Q: The target is IscU from Coxiella, with this sequence: MQYSKEVLHYFFENVHAGELDKDDPHVRYGEIATSTEGHLFRLYLRCQNDIITEAKFQAYGSVVATAACEYVCRWAEGKTFDEANHLDSDQIQKALNLSSLQVHAALLIERLWKKTLCF

The starting minibinder is: NKPTKKEVRELVEKVAKDFKPKQRPLAKELGYKFFEIMGNQDPYDPEVLQEKIDVLKAAVKVAEEEAN

Predicted complex (target, then binder):
Amino acid sequence: MQYSKEVLHYFFENVHAGELDKDDPHVRYGEIATSTEGHLFRLYLRCQNDIITEAKFQAYGSVVATAACEYVCRWAEGKTFDEANHLDSDQIQKALNLSSLQVHAALLIERLWKKTLCF
Amino acid sequence: NKPTKKEVRELVEKVAKDFKPKQRPLAKELGYKFFEIMGNQDPYDPEVLQEKIDVLKAAVKVAEEEAN
């Protein structure tokens, strides 16, 4: 099968779809767009006391990248910044049980993640 | 570029016909969820339609396995 159980779970049970107020000084915002496919992904992280307290995303792209956004949001809530800085595409690939043909989605969401944590 | 409610219904019904009769209610439910999640994509793009079919087939299979 082209899609793992994990991808399907995070895609269909996406409870972190939404947005936060990016003008809120406690909210970090990141976005990434692919010019060739016209895909767009946004990530919002509310942070208090060095802890990510709430995560939201908006995804306009592939099924796998959408599932990756939901996974990252679920994983990140409750994490300190030190813990959050260790997220990479390998963690995403393992959690979603991705095939080699789907690795580009994990790399894209890793890039979004790093942009959002940096400011 | 957003599809109308009628266009969404027609696509979900079209995709559901690829499923056995017992699976069609579940396939329709998942099809509406898929479209809600992916709703800003052109529903008539062949690549989007094929991805929708593939995802729904996989999701129905998983849901049936978990029910057993």

A: All structures and binding effects discussed here are computed, and none have been measured.

Q: The binder's Ala58, in helix 3, rests against the target's Leu8. What does p.Ala58Asp do?

A: Predicted affinity increases greatly, and this variant becomes the parent sequence. Asp58 lies against the target's Met1 and Tyr3 and hydrogen-bonds to the backbone of Gln2 and Tyr3. Its carboxylate probably anchors the target's N-terminus through exposed backbone NH groups, which a methyl group cannot do.

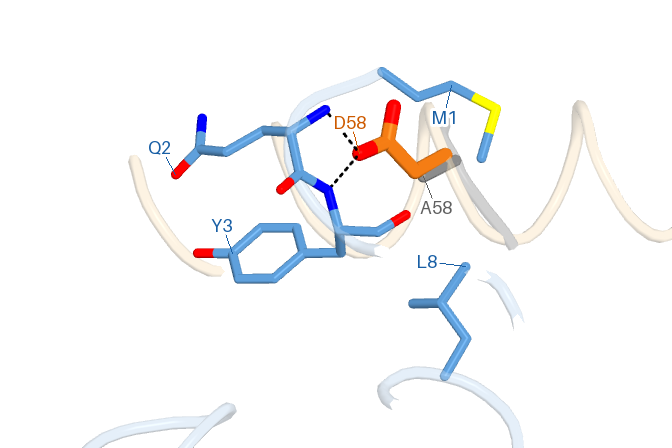
p.Ala58Asp near the target's Met1, Gln2, Tyr3 and Leu8, with the old side chain gray, the new one orange and target residues blue. In every panel, a dashed line is a polar contact in that particular model; a bond that most other predictions lack is treated as absent in the text.

Q: Ile37, in binder helix 2, sits on the target's Phe11 and Phe12, while Lys61 meets its Met1. What about p.Ile37Leu with p.Lys61Tyr?

A: The pair is predicted to be very damaging. Leu37 keeps only Phe12, and Tyr61 finds no stable partner. Either loss could be responsible.

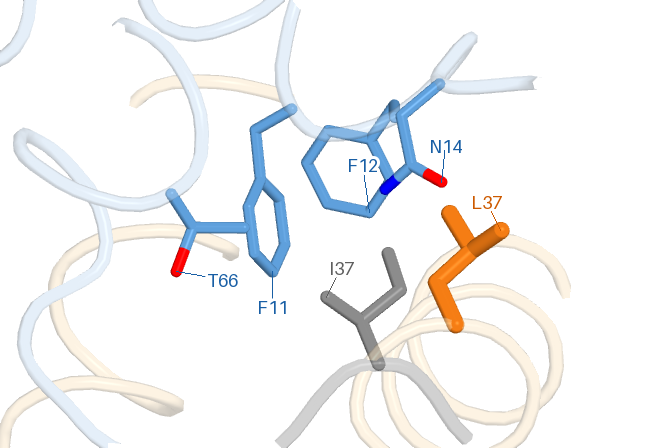
p.Ile37Leu beside the target's Phe11, Phe12 and Asn14.

Q: Phe35, in binder helix 2, has no lasting target contact. How does p.Phe35Leu fare?

A: It comes out behind in the prediction. Leu35 also stays off the target, and the binder's Ala59 loses the target's Leu8. Any effect is presumably indirect.

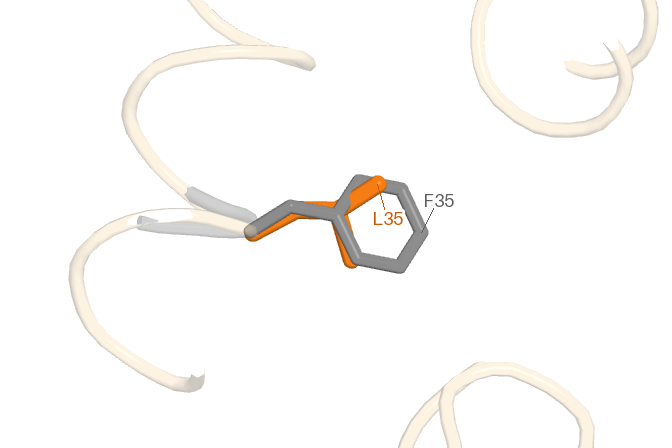
p.Phe35Leu, with no target residue close enough to draw.

Q: The binder's Ile37 and Met38 share the target's Phe11, Ile37 also covers Phe12, and Val62 meets Met1 and Lys5. What follows from p.Ile37Ala, p.Met38Trp and p.Val62Leu?

A: Predicted affinity decreases sharply. Leu62 adds the target's Leu8, but Ala37 and Trp38 both leave Phe11 and only graze other residues. Uncovering the aromatic patch may outweigh the gain.

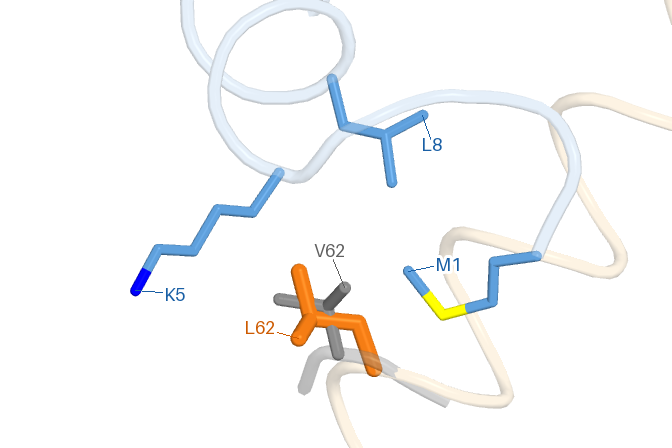
p.Val62Leu with the target's Met1, Lys5 and Leu8.

Q: Asn40, in a binder loop, lies against the target's Tyr60. What if p.Asn40Trp accompanies p.Val62Ser, at the position touching the target's Met1 and Lys5?

A: This is expected to hurt badly. Neither new residue holds a target contact. Serine may be too small and polar to replace valine here, though the tryptophan could also be to blame.

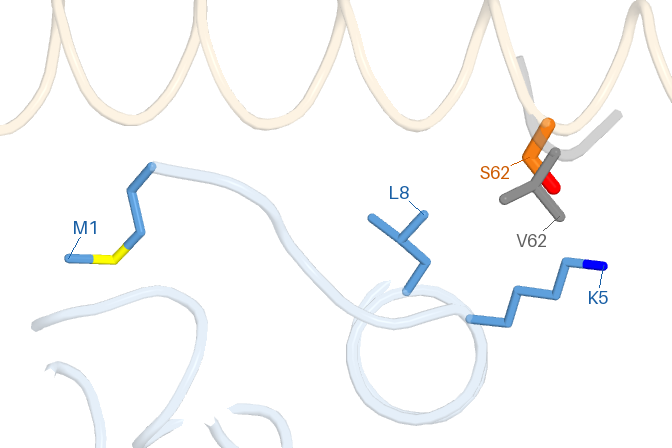
p.Val62Ser with the target's Met1, Lys5 and Leu8.

Q: Leu49 and Lys52, in binder helix 3, make no steady target contact. What of p.Leu49Lys with p.Lys52Met?

A: They are predicted to be advantageous, and both enter the parent sequence. Neither engages the target, although the binder's Ile37 now reaches the target's Asn14. The contacts offer no clear explanation.

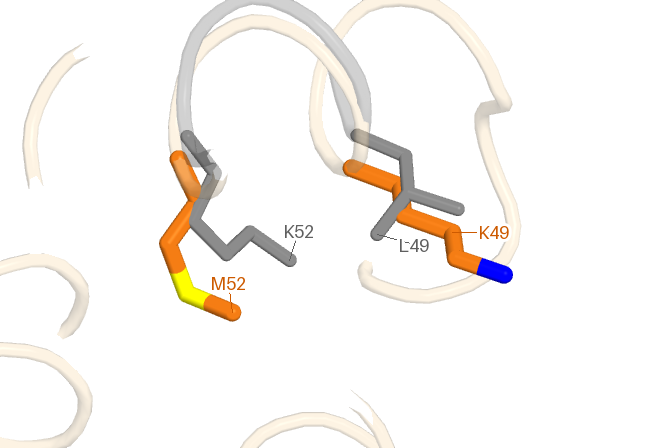
p.Leu49Lys and p.Lys52Met, with no target residue near enough to show.

Q: The binder's Asp58 bonds to the target's N-terminal backbone, and Glu66 brushes the target's Lys5. How do p.Asp58Tyr and p.Glu66Asp compare?

A: Predicted affinity decreases. Asp66 forms a salt bridge with Lys5, but Tyr58 lies against the target's Gln2 and Tyr3 without the backbone hydrogen bonds. Those bonds may be worth more than the new charge pair.

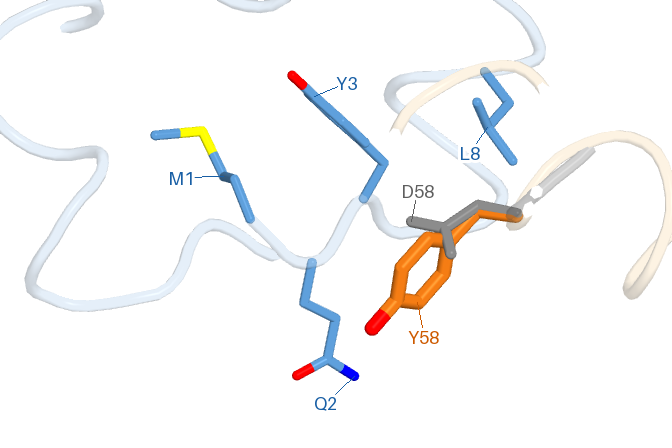
p.Asp58Tyr beside the target's Met1, Gln2 and Tyr3.

Q: The binder's Leu30 touches the target's Phe12, Glu51 contacts Ser62 and bonds to the Val63 backbone, and Asp54 bonds to Gln2. What about p.Leu30Met, p.Glu51Arg and p.Asp54Asn?

A: The variant falls far behind in the prediction. Met30 keeps Phe12 and Arg51 still touches Val63, but the hydrogen bonds from positions 51 and 54 disappear. Losing two acids while adding a positive charge may suit this surface poorly.

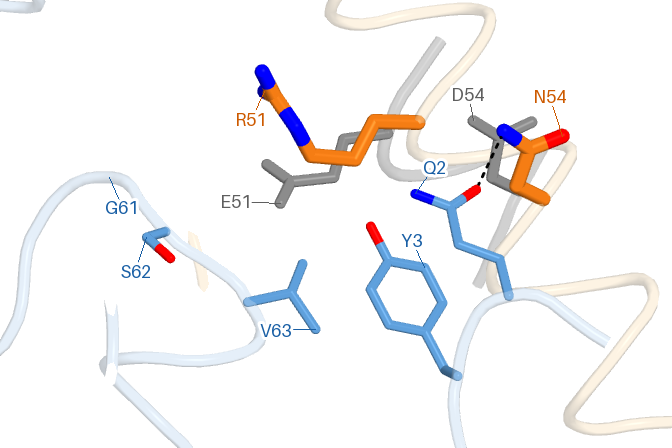
p.Glu51Arg and p.Asp54Asn near the target's Gln2, Tyr3, Ser62 and Val63.

Q: The binder's loop residue Gln41 skims the target's Tyr60 and Gly61. With Leu30 on the target's Phe12 and Glu51 on Ser62 and Val63, what do p.Leu30Met, p.Gln41Glu and p.Glu51Asn give?

A: They are expected to hurt. Met30 again keeps Phe12, and Glu41 bonds to the Gly61 backbone, but Asn51 loses hold of the target. It may be too short to reach Val63.

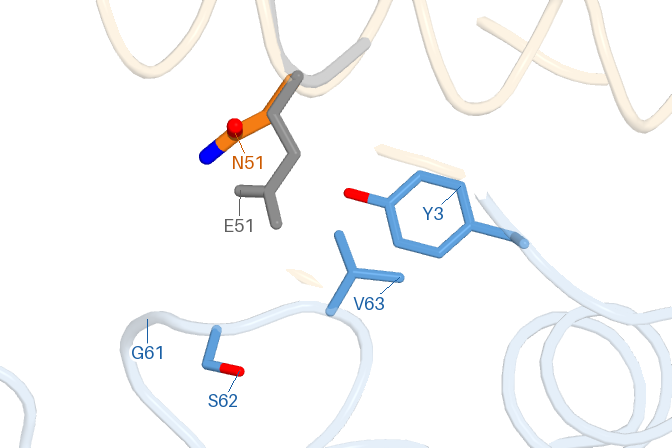
p.Glu51Asn near the target's Gly61, Ser62 and Val63.

Q: The binder's Met38 touches the target's Phe11 and Ser62, and Asp54 bonds to Gln2. What happens with p.Met38Tyr and p.Asp54Phe?

A: They are predicted to be tolerated, with no real gain, so the parent sequence stays. Tyr38 spreads over the target's Phe11, Gly61, Ser62 and Val63, while Phe54 and the binder's Glu51 lose the bonds to Gln2 and Val63. Gains and losses may cancel.

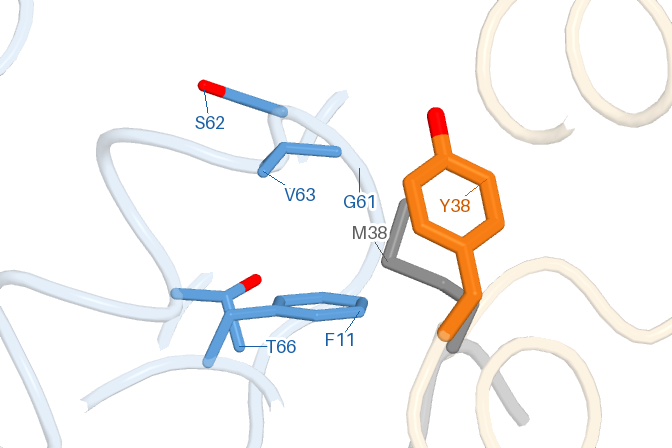
p.Met38Tyr with the target's Phe11, Gly61, Ser62 and Val63.

Q: The binder's Ile37 now spans the target's Phe11, Phe12 and Asn14. What if p.Ile37Met joins p.Asp54Leu, at the position bonded to the target's Gln2?

A: The prediction puts this behind the parent sequence. Met37 retains only Phe11, and Leu54 just brushes the target's Tyr3. Branched isoleucine may fit both rings better than flexible methionine does, though the lost Gln2 bond could contribute.

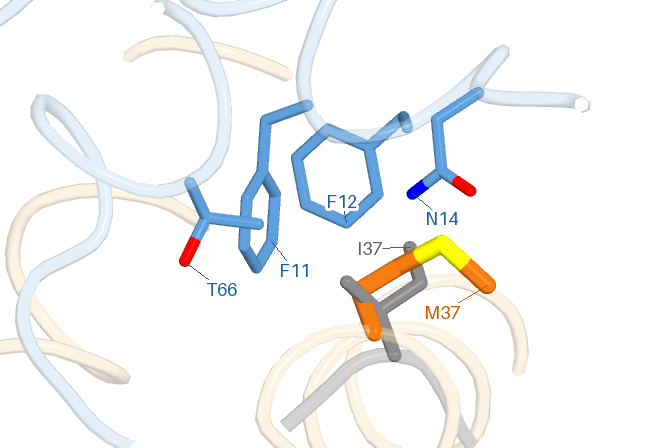
p.Ile37Met beside the target's Phe11, Phe12 and Asn14.

Q: Lys22 and Phe35 in binder helix 2, and Val48 in helix 3, all lack steady target contacts. How do p.Lys22Glu, p.Phe35Leu and p.Val48Phe fare?

A: Together they are expected to help, and all three join the parent sequence. None engages the target, but the binder's Phe34 and Met38 gain its Val63, perhaps through a shift in the helices. Since p.Phe35Leu alone came out behind, context appears to matter.

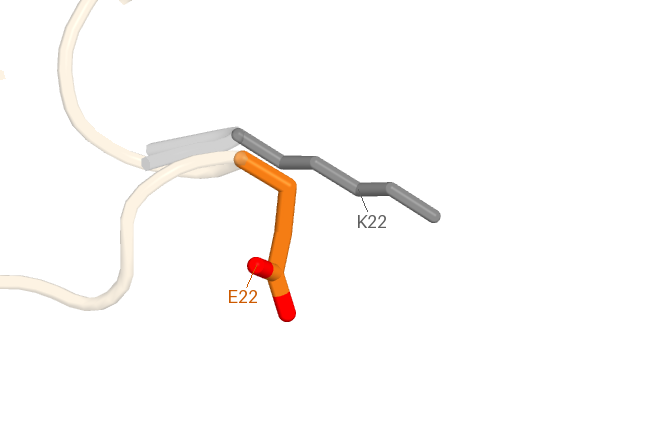
p.Lys22Glu, with no target residue close enough to draw.

Q: The binder's Glu51 touches the target's Val63 and bonds to its backbone, while Asp54 now only skims Gln2 and Tyr3. What about p.Glu51Met with p.Asp54Glu?

A: Predicted affinity is about unchanged, and neither is kept. Met51 touches Val63 without the hydrogen bond, and Glu54 remains marginal. Nonpolar contact may be enough at position 51.

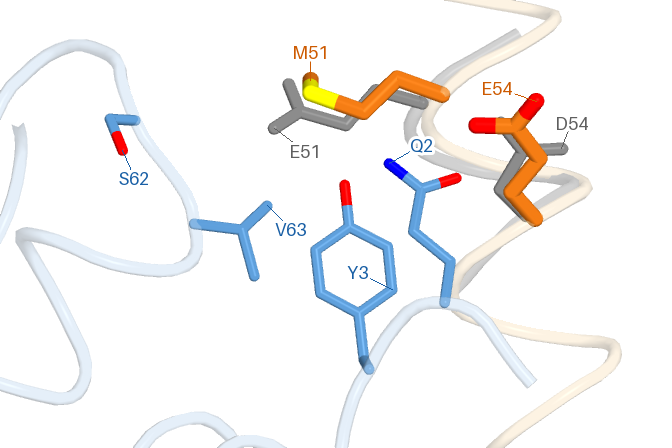
p.Glu51Met and p.Asp54Glu near the target's Gln2, Tyr3, Ser62 and Val63.

Q: The binder's Phe34 nestles among the target's Phe11, Phe12 and Val63, and Asp58 holds its N-terminus. What comes of p.Phe34Lys with p.Asp58Asn?

A: They are predicted to be severely damaging. Lys34 still touches both rings and bonds to the target's Asn14 and Phe11 backbone, but the binder's Ile37 loses both rings. Asn58 bonds to the backbone of the target's Met1 and Tyr3. A charge in the greasy cluster is a plausible cause, though neutralizing position 58 may also cost.

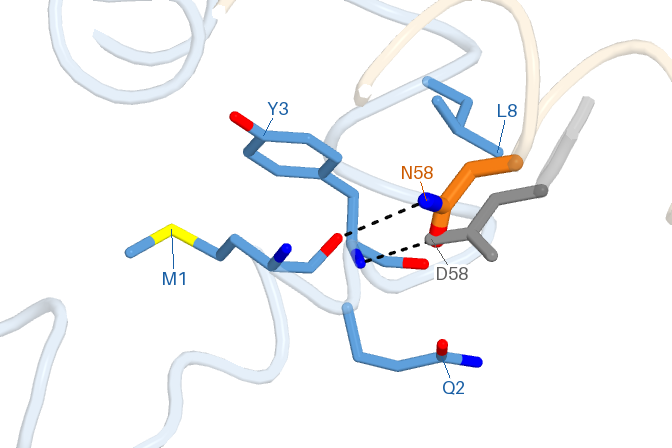
p.Asp58Asn beside the target's Met1, Gln2, Tyr3 and Leu8.

Q: The binder's Val55 meets the target's Tyr3, Phe12 and Val63, and Ile37 covers Phe11, Phe12 and Asn14. What do p.Ile37Trp and p.Val55Trp do?

A: Predicted affinity drops steeply. No reliable bound arrangement emerges, so new contacts cannot be described. Two bulky rings probably overcrowd the center of the interface.

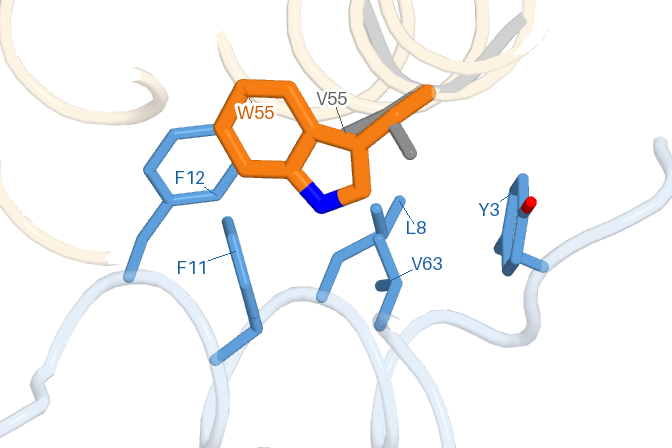
p.Val55Trp laid onto the parent sequence's pose, with the target's Tyr3, Leu8, Phe11, Phe12 and Val63.

Q: What about p.Glu51Met alone, at the binder position bonded to the target's Val63 backbone?

A: It comes out level in the prediction and is not adopted. Met51 keeps touching Val63, and the binder's Met38 gains the target's Gly61. The hydrogen bond appears dispensable when a long nonpolar side chain takes over.

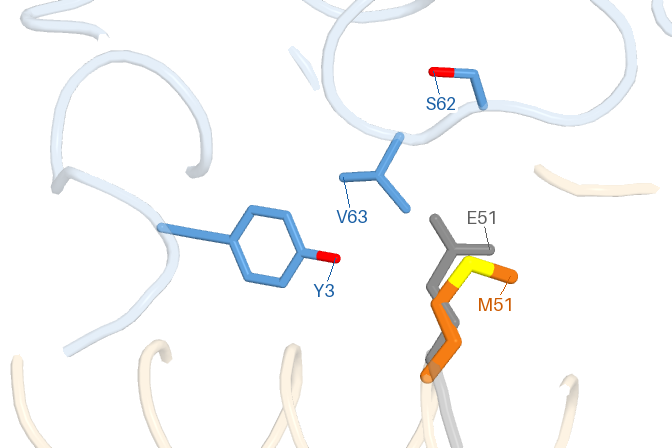
p.Glu51Met with the target's Tyr3, Ser62 and Val63.

Q: Which design is best overall?

A: The one carrying p.Lys22Glu, p.Phe35Leu, p.Val48Phe, p.Leu49Lys, p.Lys52Met and p.Ala58Asp. It comes out far ahead of the start in the prediction, with a confidently modelled interface.

Its sequence is: NKPTKKEVRELVEKVAKDFKPEQRPLAKELGYKFLEIMGNQDPYDPEFKQEMIDVLKDAVKVAEEEAN

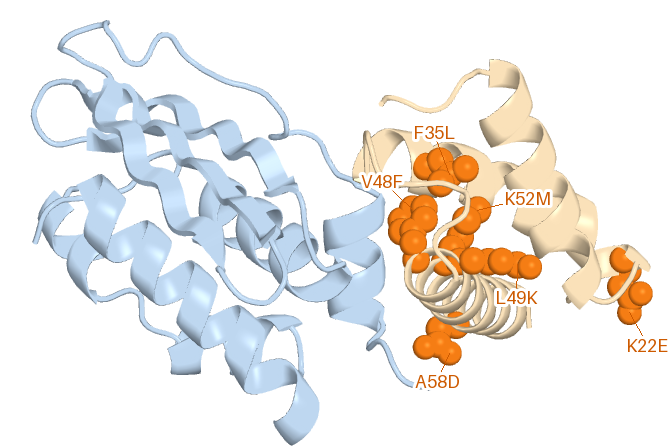
The final complex, with the target pale blue, the binder pale orange and side chains that differ from the start as orange spheres.

Q: What does this target want from a binder?

A: The predictions favor a snug hydrophobic surface over the target's Phe11, Phe12 and Val63, supplied by the binder's Leu30, Phe34, Ile37, Met38 and Val55. They also favor aspartate at binder position 58 to bond with the target's N-terminal backbone, the only gain traced to a single change. Nearby, the binder's Ala59, Lys61 and Val62 cover the target's Leu8, Met1 and Lys5. Position 51 seems to need a side chain that reaches the target's Val63, with glutamate or methionine serving equally, while position 54 looks more permissive.

The predictions argue against replacing the binder's Ile37, putting a charge at 34, crowding 37 and 55 with tryptophan, placing serine at 62 or giving up Asp58. Each of these warnings rests on combined changes, so the individual blame is inferred.